# An antibody on a Rubrivirga cold-shock domain

The target is a cold-shock domain (CSD) protein from Rubrivirga, and the binder is an antibody Fv. Binding is judged from computer models of the interface, so structures and outcomes alike are predictions, not measurements.

Target: MIKGTITQFDARRGTGFVRHHRGDHGIPFSLRHAADHDLAHGDAVEFTVRGGKAGVAAHGVRRVRATS

Starting design: VH: QVQLVQSGAEVKKPGSSVKVSCKASGGSLRFSNISWVRQAPGQGLEWMGWILPVNGQTNYAQKFQGRVIITADESSNTAYMELNSLKSEDTAVYYCAKHEYLDPSPRSPGSGYVKAIWGQGTMVTVSS VL: DIVLTQTPLSLPVSLGDQASISCRSSQSLVDSDGDNDLHWYLQKPGQSPKLLIYKASNRFSGVPDRFSGSGSGTDFTLKISRVEAEDLGVYFCSQNPISSPETFGAGTKLELK

Computed backbone of the complex, before any changes:
Amino acid sequence: MIKGTITQFDARRGTGFVRHHRGDHGIPFSLRHAADHDLAHGDAVEFTVRGGKAGVAAHGVRRVRATS
Amino acid sequence: QVQLVQSGAEVKKPGSSVKVSCKASGGSLRFSNISWVRQAPGQGLEWMGWILPVNGQTNYAQKFQGRVIITADESSNTAYMELNSLKSEDTAVYYCAKHEYLDPSPRSPGSGYVKAIWGQGTMVTVSS
Amino acid sequence: DIVLTQTPLSLPVSLGDQASISCRSSQSLVDSDGDNDLHWYLQKPGQSPKLLIYKASNRFSGVPDRFSGSGSGTDFTLKISRVEAEDLGVYFCSQNPISSPETFGAGTKLELK
């Protein structure tokens, strides 16, 4: 699992971007392939990356629990 | 800003192989498809394949399947294209290109990717 | 494969002229988001292609506003309102790889009369 932050999220479309801190761009994702459905801008998340015919996408996106 | 710098020109004999490198600076290749496209002298552009460096996933054009090997090395931030069993018709300029997501709005994954950043090209000449 | 047909193949101009280049696709290029996945590049002699217009009508960063793209479905046009010396070269249309393989038009050479 790769860690990152949600940098944009469109709740109507169910799509957004995640960014790894060393990445040079946001990676698009869809809630259809996310593990959590209540995601928001600024959430710390973990995910996997898949290449596809149209380009790179994030899969299995879910919020990282805070450690206390 | 990301720049792609390719290895120098090569002169090859028929039947040999060539390996062209594409090194990125100013940004990482890790999370981007890196495509290879060639252009024969006086001709148009022909897509050869791409790699996703983070997981090594590749996709090759059917014409080049079995002859092309595209790889990436994360430690050197470099992609490579190897073309085997060279023929005179493989004489061309070979380009690497990095896909960029240009749509500022979140949309379906992959709909916003375009080849925005290209290397300078590598001339490969195949002659006896 | 999707075939992209450009016309004209050569376009002689004087500096200051308006120029218009056509790209016709063998299939509709409208994707599932309603965008036209047709892009325009300029290749100057001895240089790599440079992105000008993406998704039919959007100027890439740093591209002057004398360049405009239009069209939808199968018919697309690139216009240059006032040709400058730095605009000379070969223009290519391409369809973005929603499916493999990506294809390119044969190019239009913009050159001085």

H: and L: mark the heavy and light chains, each numbered sequentially; target residues have no prefix.

The starting design grips mainly through its heavy chain. In CDR-H1, H:Phe31 rests against Ile2, His20, Ile27 and Val49. CDR-H2 covers Val49 to Gly52 and Val56, while CDR-H3 stretches from Arg13 across Phe17 and Pro28 to Ala54, Gly55 and Val56. Each new design is compared with the template, the best design so far.

## The tip of CDR-H3

The first design has glycine in place of H:Asp103, which grazes Phe17, and aspartate in place of H:Arg107, which lies against the like-charged Arg13. It ranks about level with the template, which stays. H:Gly103 makes no steady contact, H:Asp107 only brushes Arg13 and Thr15, and H:Tyr113 loses a hydrogen bond to Val56's backbone. Any relief from charge repulsion may be offset by lost contact.

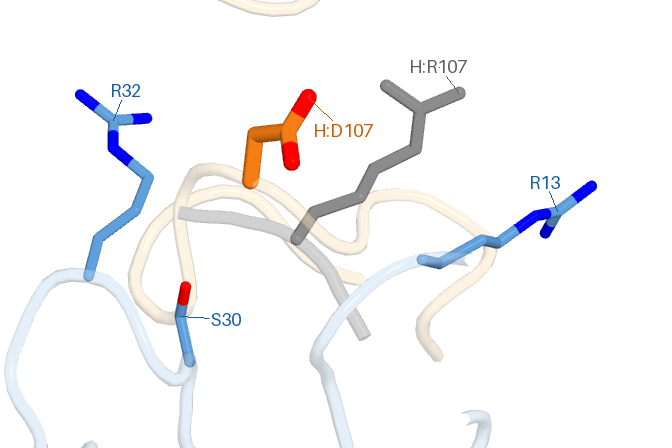
Aspartate in place of H:Arg107 near Arg13, Ser30 and Arg32, with the old binder overlaid on the new pose; old side chains are gray, new ones orange and target residues blue. In every panel, a dashed line is a polar contact in that particular model; the text counts only contacts that most of the models share.

Next comes phenylalanine in place of H:Pro106, which touches Thr15, Gly16 and Phe17 and hydrogen-bonds to Thr15 through its backbone. Predicted affinity is essentially unchanged, and proline stays. The ring meets Gln8 and Phe17 but the hydrogen bond goes, apparently an even trade.

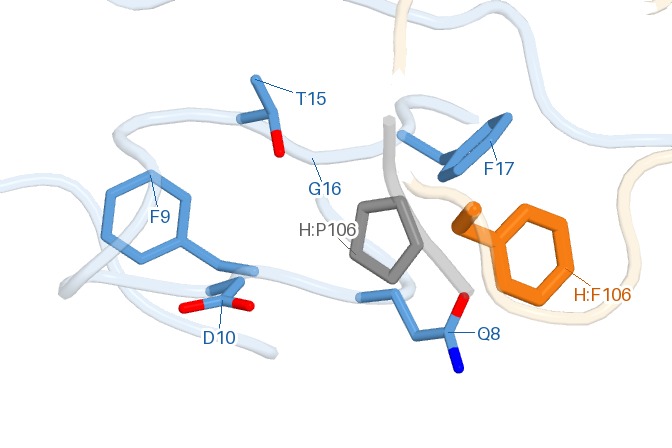
Phenylalanine in place of H:Pro106, with Gln8 to Asp10 and Thr15 to Phe17.

## Around Gly51 and Ala54

Threonine in place of H:Leu52, which contacts Arg50 and Val56, is paired with tyrosine in place of L:Ser99, at the edge of Lys53. The design scores alongside the template and is not kept. H:Thr52 meets Gly51 instead, H:Trp50 trades Gly51 for Lys53, and L:Tyr99 remains peripheral. There seems to be room for a smaller residue at H:52.

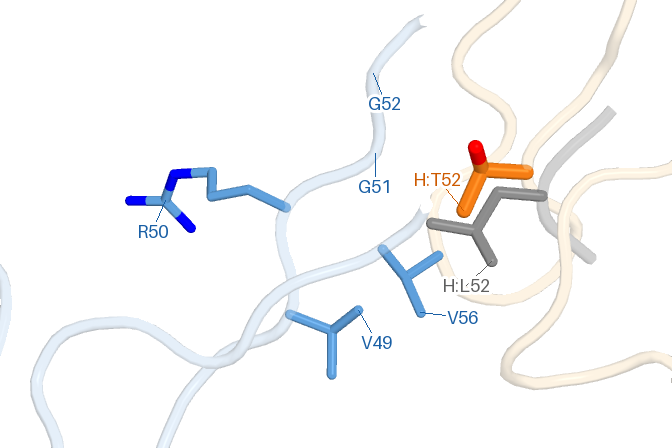
Threonine in place of H:Leu52, with Val49 to Gly52 and Val56.

H:Gln57 touches Gly51 and hydrogen-bonds to its backbone; H:Tyr113 covers Pro28 and Ala54 to Val56, bonding to Val56's backbone. With glutamate in place of the former and phenylalanine in place of the latter, the ranking holds steady, as does the template. H:Glu57 keeps its hydrogen bond. H:Phe113 loses tyrosine's but lies against His25, Pro28, Ala54 and Val56, suggesting that the hydroxyl is dispensable.

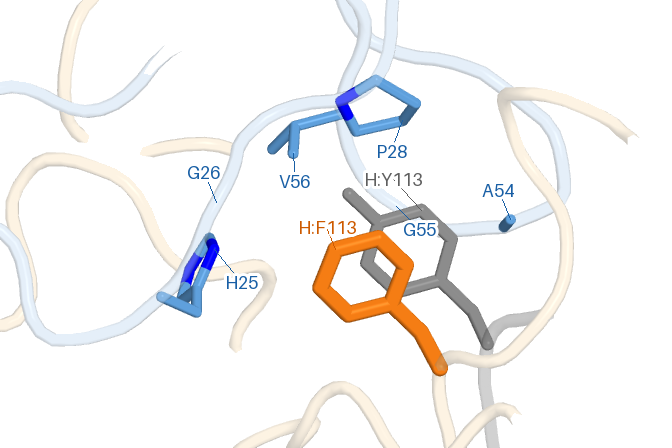
Phenylalanine in place of H:Tyr113, with His25, Gly26, Pro28 and Ala54 to Val56.

## Over Phe17

Now asparagine goes in place of H:Tyr101, whose ring sits on Phe17 and Pro28. This design scores above the template and replaces it. Asparagine hardly reaches either residue, but its neighbors rearrange: H:Pro104 gains Phe17, H:Pro106 trades packing on Thr15 for Phe9, and H:Arg107 reaches Asp10, while H:Pro109 leaves Phe29 and Ser30. Removing the bulky ring probably lets the loop settle more comfortably.

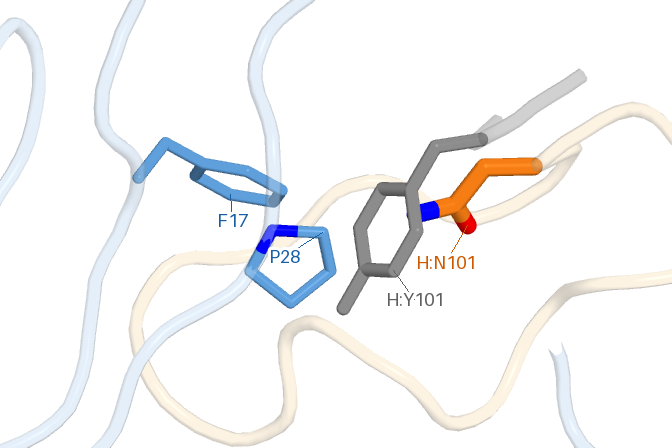
Asparagine in place of H:Tyr101, with Phe17 and Pro28.

## The rim at Arg13 and Lys53

The next design has glutamine in place of H:Ser108, which skims Thr15, and glutamate in place of L:Ile98, which skims Lys53. Predicted affinity is higher, and both mutations enter the template. H:Gln108 only grazes Arg13, and L:Glu98 only grazes Lys53. A negative charge near lysine could help, but these faint contacts neither explain the gain nor show which mutation supplies it.

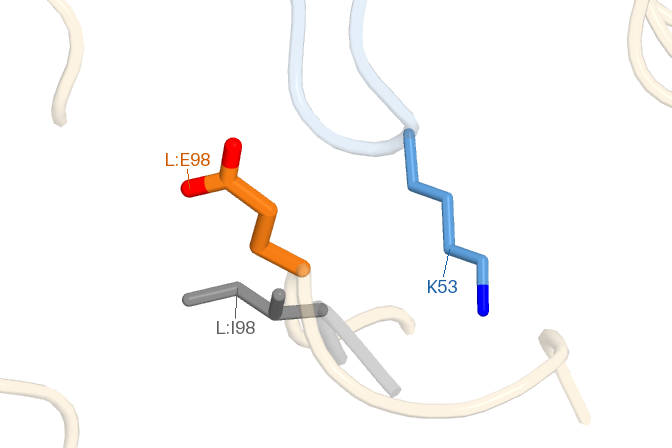
Glutamate in place of L:Ile98, with Lys53.

In CDR-L3, tyrosine in place of L:Asn96, which hydrogen-bonds to Lys53's backbone, accompanies aspartate in place of L:Ser99, a glancing neighbor of Lys53. The pair ranks worse and is dropped. H:Arg107 loses a backbone hydrogen bond to Thr15 and H:Pro109 leaves Gly16, although L:Tyr96 preserves its bond and adds packing on Lys53 and Ala54. The local gain may come at the expense of CDR-H3's fit.

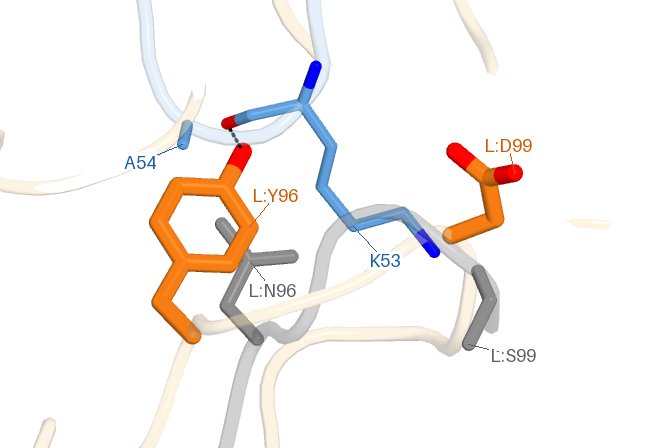
Tyrosine in place of L:Asn96 and aspartate in place of L:Ser99, with Lys53 and Ala54.

## The base of CDR-H3

Glutamine in place of H:His99, lightly touching Lys53 and Ala54, comes with leucine in place of H:Tyr113, which now rests on Pro28, Ala54 and Gly55. The design scores far below the template and is discarded. The pose shifts, H:Gln99 has no steady contact, and H:Leu113 misses Pro28. Even H:Pro106 loses Gln8, Phe9 and its bond to Thr15, so the disturbance appears to spread along the loop.

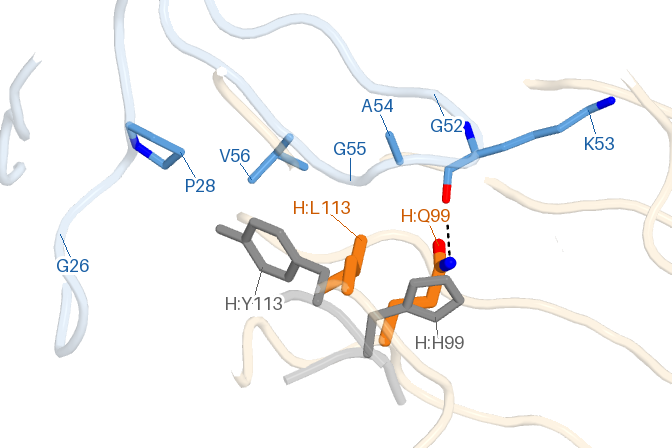
Leucine in place of H:Tyr113 and glutamine in place of H:His99, with Gly26, Pro28 and Gly52 to Val56.

Another design takes only leucine in place of H:Tyr113, the ring on Pro28, Ala54 and Gly55. Predicted affinity is much lower, so tyrosine stays. The pose moves, leucine finds no lasting contact, and H:Pro106 suffers the same losses. This mutation alone is enough to do the damage. Since phenylalanine was tolerated earlier, the patch probably needs a flat aromatic ring.

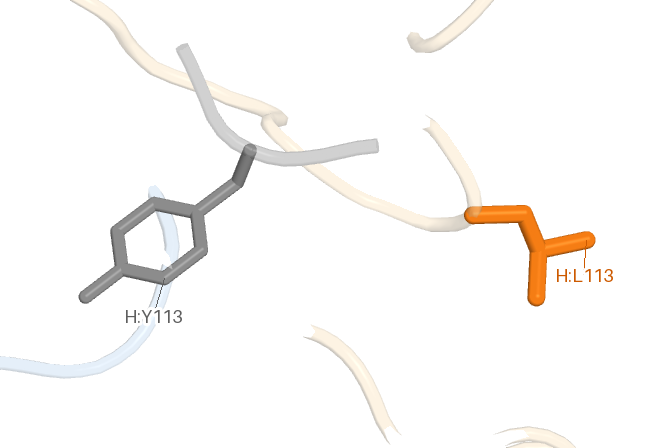
Leucine in place of H:Tyr113, with the old binder overlaid on the new pose and no target residue near enough to draw.

## The Gly55 and Phe9 patches

H:Asn33 touches Gly55 and hydrogen-bonds to Gly52's backbone, while H:Pro106 contacts Gln8, Phe9 and Phe17 and bonds to Thr15. Leucine in place of the asparagine and valine in place of the proline together rank far better, making a new template. H:Leu33 gives up the hydrogen bond but spans Ala54, Gly55 and Val56, a nonpolar stretch that should suit it. H:Val106 lies along Gln8, Phe9 and Asp10 and retains the backbone bond to Thr15. H:Arg107 loses its own bond to Thr15 and nears the like-charged Arg12. Better packing plausibly outweighs these costs, though neither mutation is tested alone.

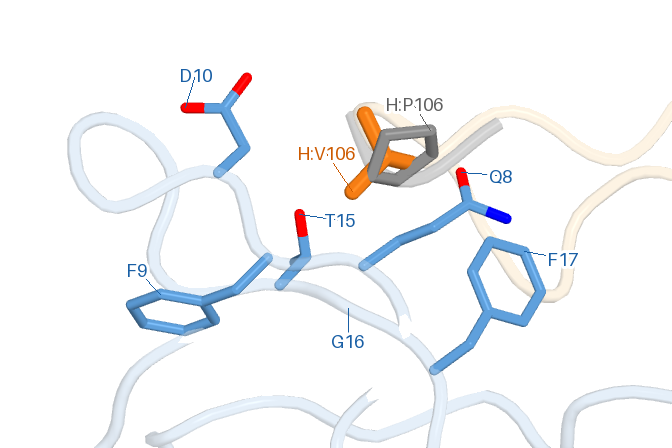
Valine in place of H:Pro106, with Gln8 to Asp10 and Thr15 to Phe17.

## The center and its CDR-H2 flank

Serine goes in place of H:Pro109, which nestles against Thr15, Phe17 and Pro28. The result scores far below the template, and proline is retained. In a shifted pose, serine merely brushes Ala54, while H:Leu33 and H:His99 lose their hold on that residue. Proline likely supplies both a nonpolar surface and the stiffness that positions the loop.

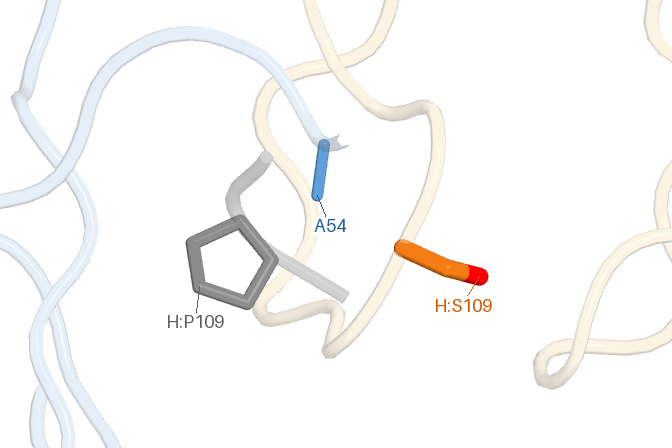
Serine in place of H:Pro109, with Ala54 and the old binder overlaid on the new pose.

Arginine in place of H:Leu52, now against Val49, Arg50 and Val56, is combined with phenylalanine in place of H:Asn101, which grazes Phe17 and Pro28. This ranks far worse and is set aside. The model finds no reliable pose, so new contacts cannot be read. A positive charge beside Arg50 and renewed bulk at H:101 are both plausible causes.

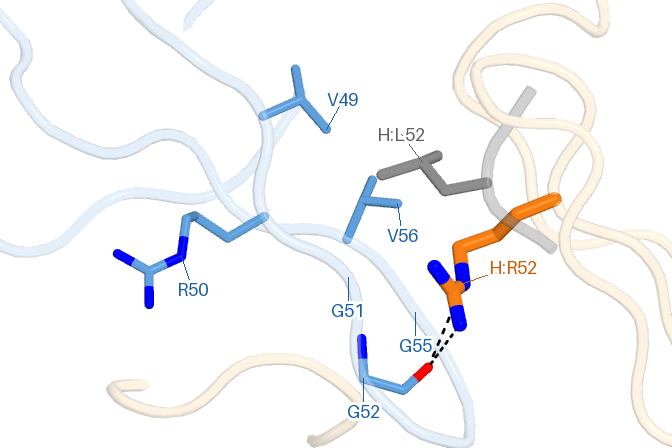
Arginine in place of H:Leu52, with Val49 to Gly52, Gly55 and Val56.

Aspartate in place of H:Asn101, still on the fringe of Phe17 and Pro28, joins lysine in place of L:Pro97, which skims Lys53. Predicted affinity is lower, and neither is kept. H:Asp101 just brushes Phe17, and L:Lys97 makes no steady contact. The contacts say little; charge near a nonpolar patch, repulsion from Lys53 or a looser CDR-L3 could each contribute.

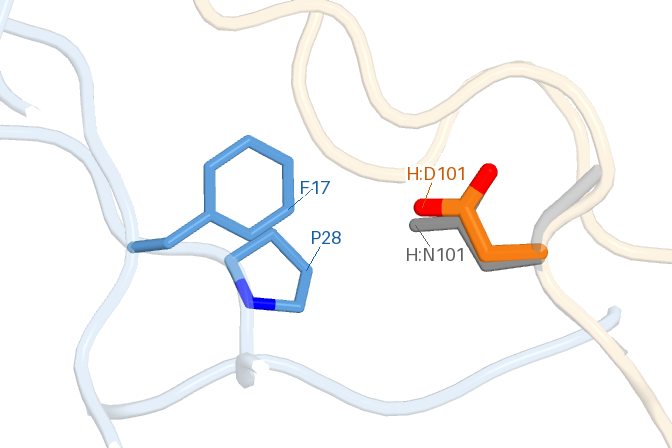
Aspartate in place of H:Asn101, with Phe17 and Pro28.

Next is aspartate in place of H:Ser105, which has only slight contact with Phe17. It scores about the same, leaving the template unchanged. Aspartate stays just as peripheral, while H:Val106 gains Phe17 and H:Arg107 moves away from Arg12. This position probably faces mostly solvent, where a charge is easily tolerated.

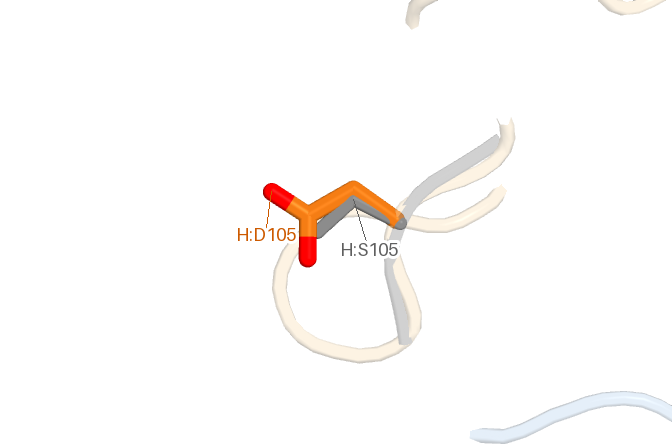
Aspartate in place of H:Ser105, with no target residue near enough to draw.

With arginine in place of H:Gly110, a light touch on Pro28, predicted affinity is far lower, and glycine stays. Arginine does reach Pro28, Ala54 and Ala57, but H:Leu33 loses Ala54, and H:His99 loses both its packing there and its hydrogen bond to that backbone. The long side chain seems to crowd out more useful contacts.

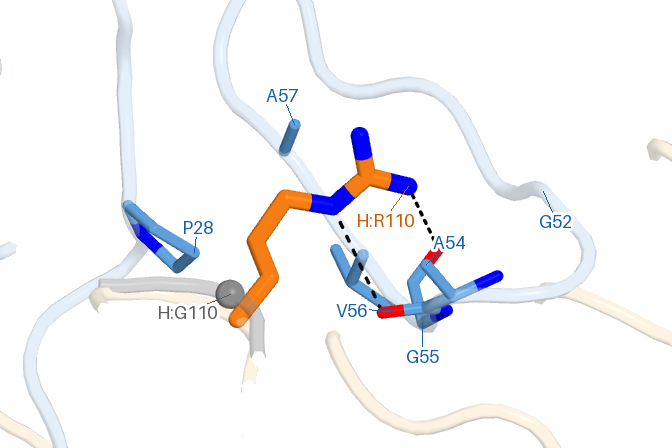
Arginine in place of H:Gly110, with Pro28, Gly52 and Ala54 to Ala57.

Phenylalanine in place of H:Leu52, on Val49, Arg50 and Val56, is tried with methionine in place of H:Tyr113, on Pro28, Ala54 and Gly55. The design ranks far worse and is not adopted. No dependable pose emerges. Losing the ring at H:113 would fit the leucine result, though extra bulk at H:52 may also contribute.

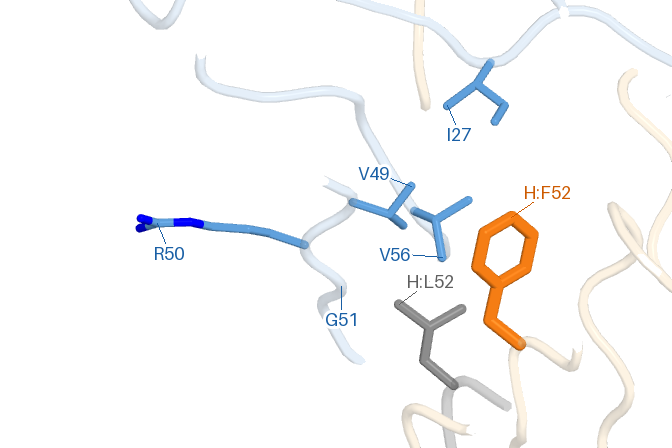
Phenylalanine in place of H:Leu52, with Ile27, Val49 to Gly51 and Val56.

## The whole interface

The best design carries H:Leu33, H:Asn101, H:Val106, H:Gln108 and L:Glu98. It ranks far better than the start, and its interface is predicted with confidence.

Final design: VH: QVQLVQSGAEVKKPGSSVKVSCKASGGSLRFSLISWVRQAPGQGLEWMGWILPVNGQTNYAQKFQGRVIITADESSNTAYMELNSLKSEDTAVYYCAKHENLDPSVRQPGSGYVKAIWGQGTMVTVSS VL: DIVLTQTPLSLPVSLGDQASISCRSSQSLVDSDGDNDLHWYLQKPGQSPKLLIYKASNRFSGVPDRFSGSGSGTDFTLKISRVEAEDLGVYFCSQNPESSPETFGAGTKLELK

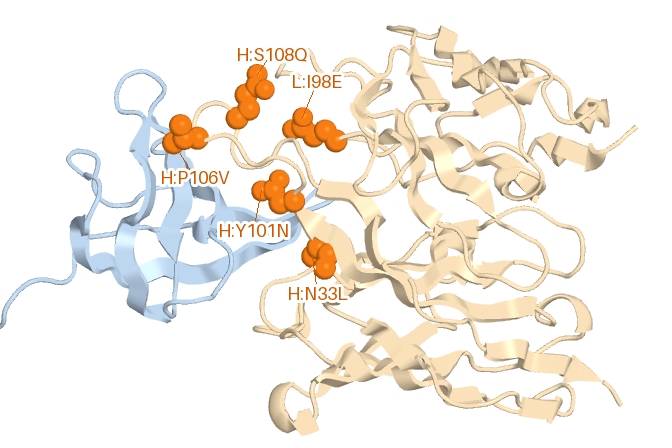
The final complex, with the target pale blue, the binder pale orange and side chains that differ from the start as orange spheres.

The predictions favor close nonpolar packing across the target's strands and the Ala54 loop. The firmest preferences are an aromatic ring at H:113 over Pro28, Ala54 and Gly55, proline at H:109 against Phe17 and Pro28, and glycine at H:110. Asparagine does better than tyrosine at H:101, and H:Leu33 with H:Val106 makes a strongly favored pair.

H:Phe31 and H:Leu52 cover the Val49 side, while H:Gln57, H:His99 and H:Val106 hydrogen-bond to Gly51, Ala54 and Thr15, although these contacts are not individually shown to be essential. The rim accepts polar residues such as H:Gln108 and L:Glu98.

The models argue against replacing the H:113 ring with an aliphatic chain, loosening H:109, crowding H:110 and, less certainly, enlarging H:52. On this target, a side chain that adds contacts of its own can still lower predicted affinity if it displaces its neighbors.